Engineer: The target is an ABM domain-containing protein from Alphaproteobacteria: MAVSGDKDYADKPIGYYRLKERMLTEIITVLATSTLAPGVSEEEFVEASDQFQSDFVSKQPGVLRRELLRKESGGYLEIIQFRSAEDLADVLEKEKTSEACHAYLKKILMDDTNDSGLQTCASLATYP

The starting binder is this nanobody, numbered sequentially along the chain: QVQLVESGGGLVQAGGSLRLSCTASGRTSSLGVVAWFRQAPGKERDRVSAIRINFGITWYHDSVKGRFTISRDNAKNTVYLQMNSLKPEDTAVYYCAAGPSPRAVPSSDFKYWGQGTQVTVSS

Predicted structure:
Amino acid sequence: MAVSGDKDYADKPIGYYRLKERMLTEIITVLATSTLAPGVSEEEFVEASDQFQSDFVSKQPGVLRRELLRKESGGYLEIIQFRSAEDLADVLEKEKTSEACHAYLKKILMDDTNDSGLQTCASLATYP
Amino acid sequence: QVQLVESGGGLVQAGGSLRLSCTASGRTSSLGVVAWFRQAPGKERDRVSAIRINFGITWYHDSVKGRFTISRDNAKNTVYLQMNSLKPEDTAVYYCAAGPSPRAVPSSDFKYWGQGTQVTVSS
């Protein structure tokens, strides 16, 4: 019987396995900033977001929470919380072929002067 | 893992044309967006154009709109930038970049980068 996993345990400090296990199970929060494309109203943006939620996001077991925010300073912030980094990768892959996702993204200005990009964070704690 | 290779750069007179190519190899099915960036000496890197691979949705910076065209050939894993009516201010190193998310916008969102190809437009 192959026991290669035992060798990995024996060759590495105990803290290595605790850290690795923690990283694999960490909840991931992604923050996506956006500005609306020219001529797009907030109502149209929210409608596209609702459709994206209904047609795609709600069907992704790896998405724990999604919220779309208007910033006081102007512009928008989307918060998406994923069960794990693996689930984030899976959802990103499926977004590529989602018509609802691309229809939503067409409402957003593609201009790097006003966008801090996608920020991926490990969620250290979540409070109800 | 994806590798990107640019080609087609060179020296051209103002008003001329060049076509840049960006060929992807490796796990190319993992890509959601491809973009062309450029950087002139002493300037920040700017996004010139982008294409969302699966639906062919394109974007252009205002400074190149109407003159540059981004296109794809998914069978060849290649993205092209056709640059017409070139101006001296288009002189820069042009980089092809790609990311797994169709959401990618600033250069920090792009995971894979080519080596760059020089475009020089003489007056």

How does it sit?

Analyst: All structures and binding changes here are computed from modelled interfaces, not measured. The binder's CDR1 backbone hydrogen-bonds to target Lys96, and CDR2 lies against the helical stretch from there to target Lys106. In CDR3, Arg103 forms salt bridges with target Glu78 and Glu95, while framework Arg47 and CDR2 Trp59 hold target Met110.

Engineer: With that as the working design, where does p.Gly32Gln land?

Analyst: Far below it in predicted binding. This CDR1 glycine only grazes target Lys96, and with glutamine no reliable pose emerges. The loop may lack room for a side chain here.

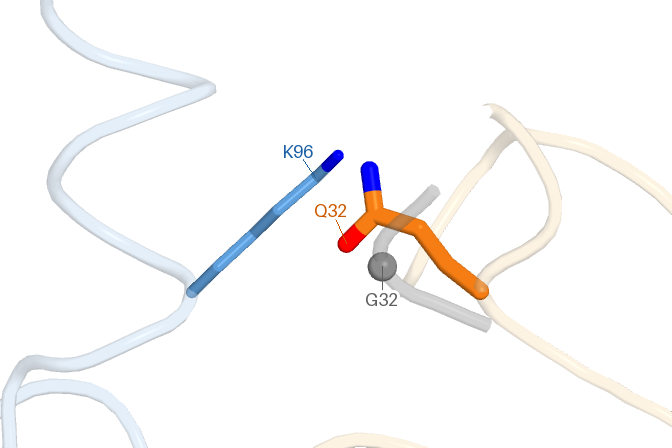
Binder p.Gly32Gln near target Lys96, with the old side chain gray, the new one orange and target residues blue, as in all close-ups. Throughout, dashed lines are the polar contacts of just the one model drawn; the description keeps to bonds found in a majority of the models.

Engineer: What happens to binding with p.Ile57Asp?

Analyst: It is predicted to increase greatly. In CDR2, isoleucine rests against target His102 and Lys106. Aspartate keeps the histidine contact and adds a hydrogen bond to it, so an acid probably suits this polar, basic patch better. The mutation joins the working design.

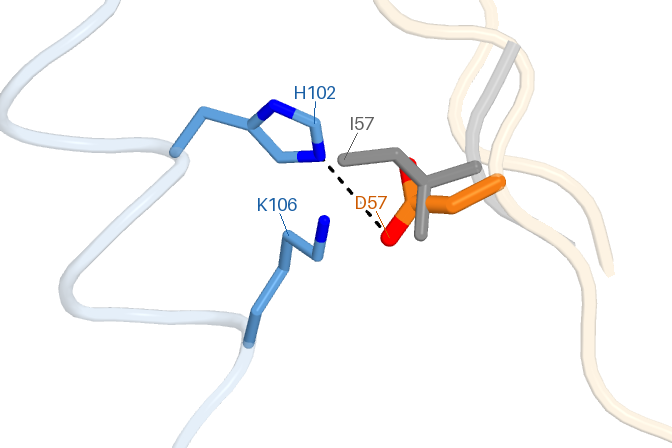
Binder p.Ile57Asp with target His102 and Lys106.

Engineer: What is the expected effect of p.Arg103Trp?

Analyst: It is expected to diminish binding sharply. Arginine pairs with target Glu78 and Glu95 and touches target Leu105, whereas the tryptophan variant has no dependable pose. Losing the charge that complements those acids is a likely cause.

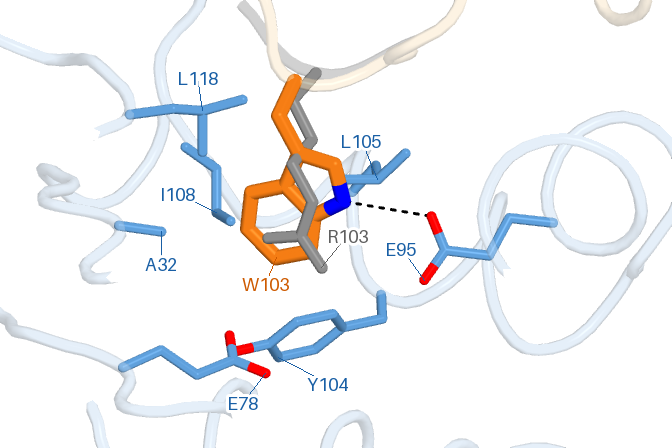
Binder p.Arg103Trp with target Glu78, Glu95 and Leu105.

Engineer: How's binding affected by p.Phe55Tyr?

Analyst: Negatively, in the prediction. This CDR2 phenylalanine lies against target Lys96 through Glu99, plus His102. Tyrosine hydrogen-bonds to the backbone of target Glu95, Lys96 and Ser98, but packs against less of the stretch, and binder Asn54 and Asp57 also lose packing. The new bonds apparently don't compensate.

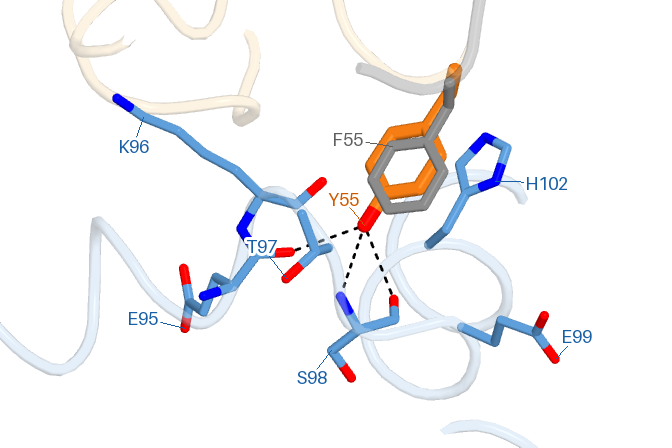
Binder p.Phe55Tyr with target Glu95 through Glu99 and His102.

Engineer: Does the p.Gly32Tyr variant bind more tightly than the working design?

Analyst: No, it is modelled as binding much less tightly. Tyrosine leans on target Lys96, which glycine hardly reaches, but binder Ser30 loses its backbone hydrogen bond to that lysine. The ring may push CDR1 out of place.

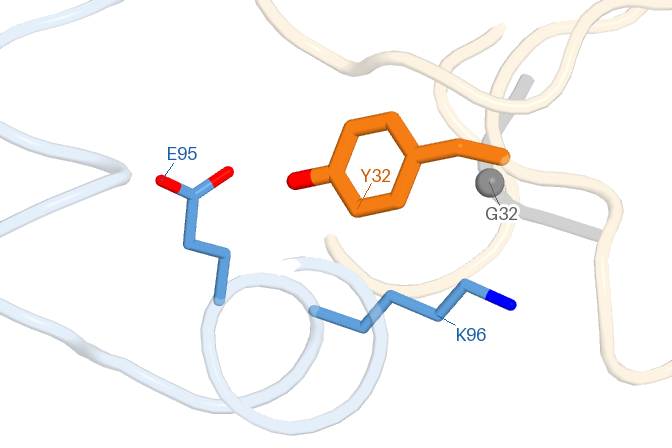
Binder p.Gly32Tyr with target Glu95 and Lys96.

Engineer: Where does p.Asp57Asn land?

Analyst: Below the working design, by prediction. Asparagine loses the hydrogen bond to target His102 and only brushes it and target Met110. Since the two side chains are similar in size, the charge seems to matter.

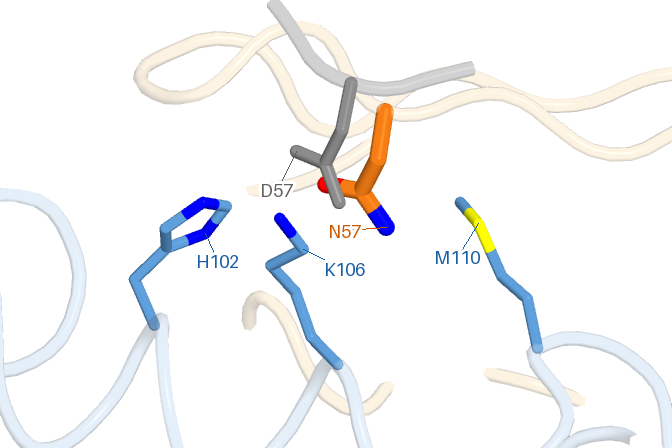
Binder p.Asp57Asn with target His102, Lys106 and Met110.

Engineer: What happens with p.Pro102Val?

Analyst: Predicted binding increases. This CDR3 proline sits against target Lys96 and Leu105, and valine keeps both while also reaching target Glu95. Its branched, nonpolar side chain plausibly fills the space better. It carries forward.

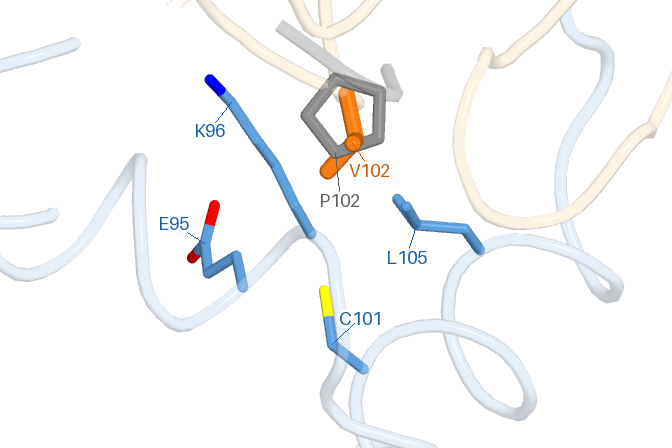
Binder p.Pro102Val with target Glu95, Lys96 and Leu105.

Engineer: What should I expect from p.Ser29Tyr/p.Ser30Leu/p.Asp57Asn?

Analyst: Greatly diminished binding is expected. Both CDR1 positions keep their backbone hydrogen bonds to target Lys96, while Asn57 touches target His102 without bonding to it. The asparagine was already unfavorable alone, but this trial can't apportion the loss.

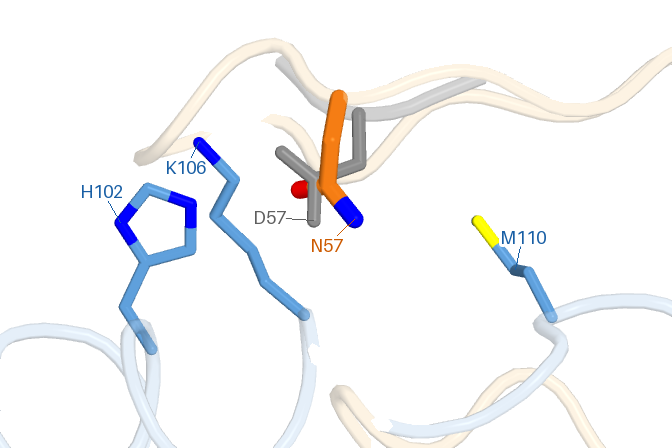
Binder p.Asp57Asn with target His102, Lys106 and Met110.

Engineer: How's binding affected by p.Pro100Trp?

Analyst: It isn't, really, in the model. This CDR3 proline skims target Leu92 and Lys96. Tryptophan settles against the leucine, and binder Asp109 gains contacts with target Gly117 and Leu118, yet these bring no clear benefit. Proline stays.

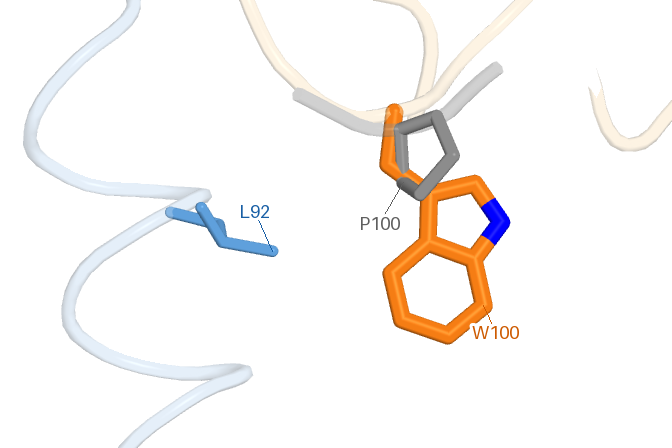
Binder p.Pro100Trp with target Leu92.

Engineer: Does p.Pro106Gly bind more tightly?

Analyst: Yes, the prediction is tighter binding. Neither CDR3 residue makes much contact: proline grazes target Met110, and glycine target Asp115. Binder Arg47 trades a salt bridge with target Asp111 for a hydrogen bond to the target Met110 backbone, and binder Val105 meets target Asp112. Added flexibility may let the loop settle. Glycine is kept.

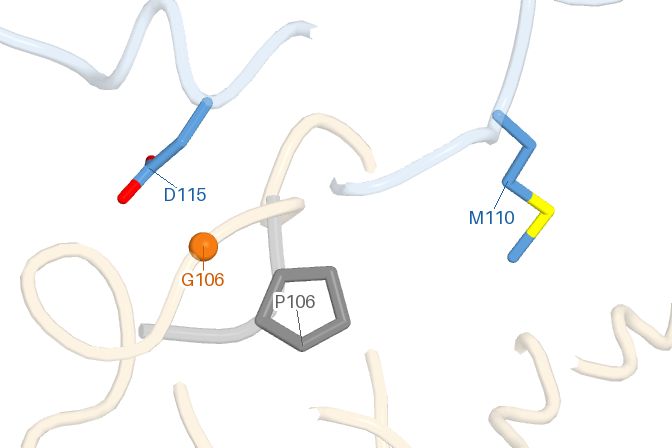
Binder p.Pro106Gly with target Met110 and Asp115.

Engineer: Where does p.Phe55Tyr land on this working design?

Analyst: On par, as computed. Tyrosine again swaps packing on target Thr97 and Ser98 for backbone hydrogen bonds, here to target Glu95 and Ser98. This time its neighbors lose nothing, which may explain the even trade. Phenylalanine remains.

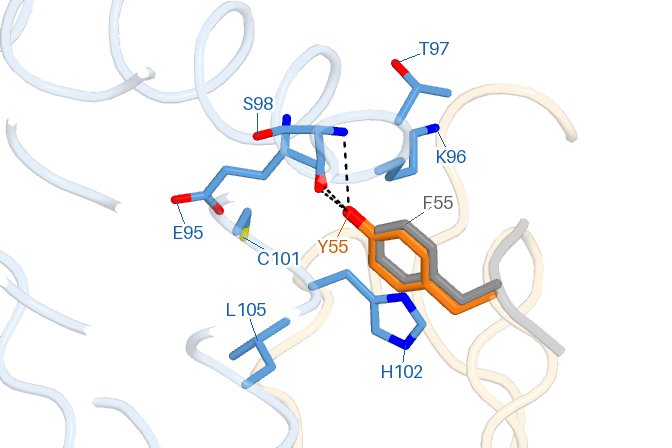
Binder p.Phe55Tyr with target Glu95 through Ser98 and His102.

Engineer: And what happens with p.Gly32Tyr now?

Analyst: Modelled binding decreases steeply. Unlike glycine, tyrosine packs against target Leu92 and Lys96 and hydrogen-bonds to target Glu93, though binder Pro100 and Val105 lose contacts. The contacts alone don't explain so large a drop, but crowding might.

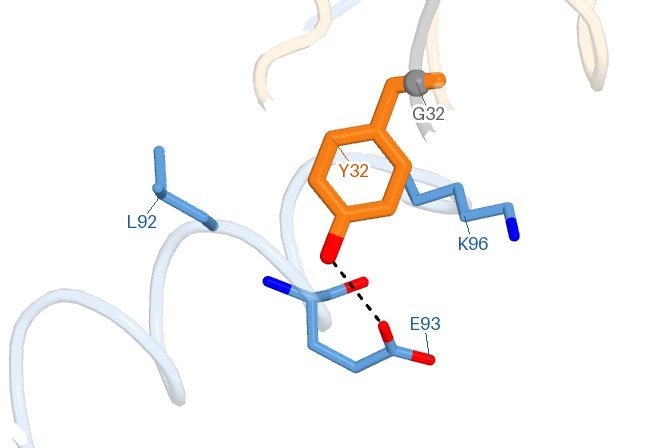
Binder p.Gly32Tyr with target Leu92, Glu93 and Lys96.

Engineer: What is the expected effect of p.Gly32Ala/p.Ser101Pro/p.Arg103Lys?

Analyst: They are expected to diminish binding. Ala32 and CDR3 Pro101 turn glancing contacts into packing on target Lys96 and Leu118, respectively. Lys103 keeps the salt bridge to target Glu78 but loses the one to Glu95, perhaps because it lacks arginine's broad charged tip. No single mutation can be blamed.

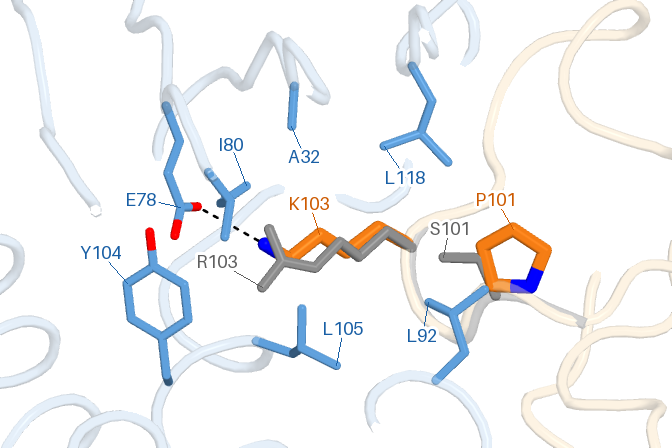
Binder p.Arg103Lys/p.Ser101Pro with target Glu78, Leu92, Leu105 and Leu118.

Engineer: How's binding affected by p.Asn54Asp/p.Val105Arg/p.Lys111Asp?

Analyst: Positively, the model predicts. In CDR2, Asp54 adds a salt bridge to target Lys96, which asparagine merely touches. In CDR3, Arg105 gives up valine's contact with target Asp112, pairs with target Asp115, lies against target Met110 and hydrogen-bonds to the backbone of target Thr33 and Asp115. Binder position 111 makes no lasting contact before or after. Charge matching is a plausible reason, but credit belongs to the set, and all three carry forward.

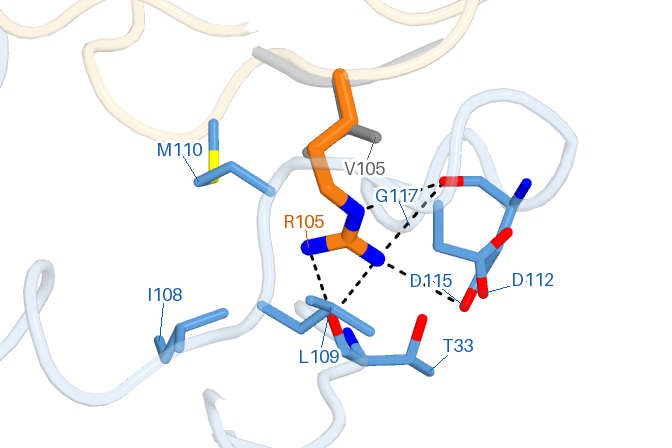
Binder p.Val105Arg with target Thr33, Met110, Asp112 and Asp115.

Engineer: Does p.Arg103Trp bind more tightly in this setting?

Analyst: No, it is predicted to bind less tightly. Tryptophan hydrogen-bonds to target Glu95 and nestles among target Tyr104, Leu105, Ile108 and Leu118. But arginine's salt bridges vanish, and binder Arg105 lets go of target Asp115. Nonpolar packing seems a poor substitute for the charge.

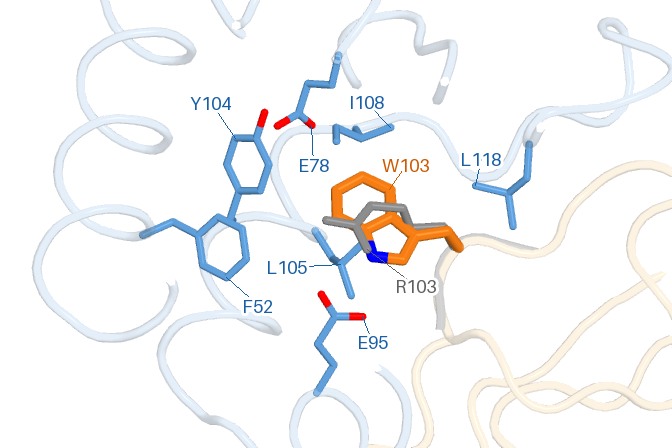
Binder p.Arg103Trp with target Glu78, Glu95, Tyr104, Leu105, Ile108 and Leu118.

Engineer: Where does p.Ser29Leu/p.Gly32Arg/p.Ser108Gly land?

Analyst: Far below the working design in the prediction, with no trustworthy pose. Beforehand, binder Ser29 hydrogen-bonds through its backbone to target Lys96, and CDR3 Ser108 bonds to target Ser116. Bulk replacing Gly32 is a suspect, given the earlier trials, but it isn't isolated here.

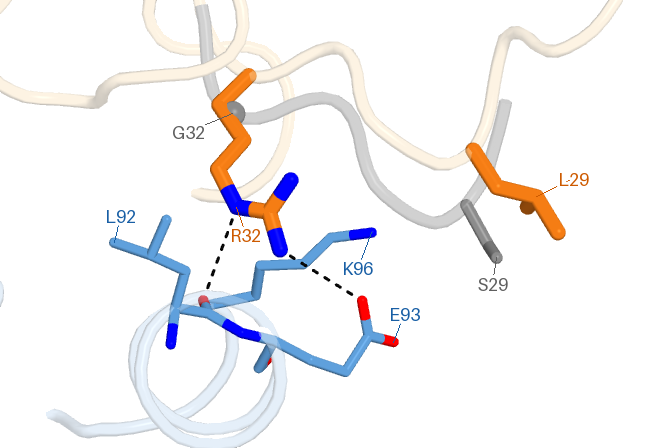
Binder p.Gly32Arg/p.Ser29Leu with target Leu92, Glu93 and Lys96.

Engineer: What happens with p.Val102Ala?

Analyst: Computed binding decreases. Valine fits against target Lys96 and Leu105, while alanine scarcely reaches the leucine. Binder Arg105 and Ser108 also lose backbone hydrogen bonds, suggesting that valine's bulk helps seat CDR3.

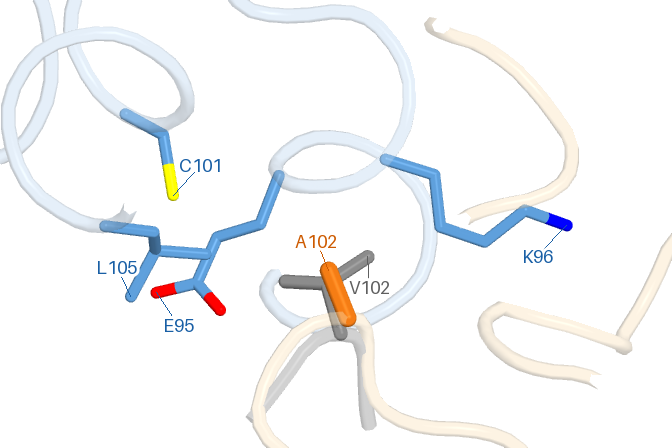
Binder p.Val102Ala with target Glu95, Lys96 and Leu105.

Engineer: Which design is best overall?

Analyst: The one carrying p.Asn54Asp/p.Ile57Asp/p.Pro102Val/p.Val105Arg/p.Pro106Gly/p.Lys111Asp. It has a confidently modelled interface and is predicted to bind far better than the start: QVQLVESGGGLVQAGGSLRLSCTASGRTSSLGVVAWFRQAPGKERDRVSAIRIDFGDTWYHDSVKGRFTISRDNAKNTVYLQMNSLKPEDTAVYYCAAGPSVRARGSSDFDYWGQGTQVTVSS

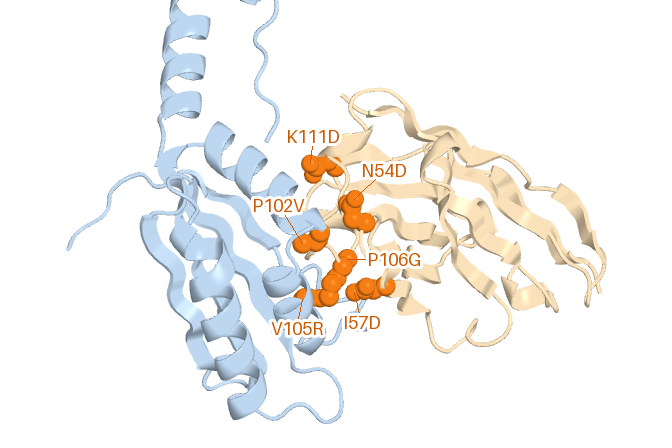
The final complex, with the target pale blue, the binder pale orange and side chains that differ from the start as orange spheres.

Engineer: So what does this target want from a binder?

Analyst: The predictions favor matched charges around snug nonpolar packing. That means binder Asp57 at target His102, Arg103 at target Glu78 and Glu95, and Val102 against target Lys96 and Leu105. Binder Asp54 at target Lys96 and Arg105 at target Asp115 fit the pattern, though they are supported only as part of a set. Binder Phe55 suits the helical surface, with tyrosine at best equal, and glycine is preferred to proline at binder position 106.

The predictions disfavor bulk at binder Gly32, removing the charge at 57 or 103, and shrinking Val102. Extra contacts from a large aromatic side chain are not, by themselves, a sign of better predicted binding.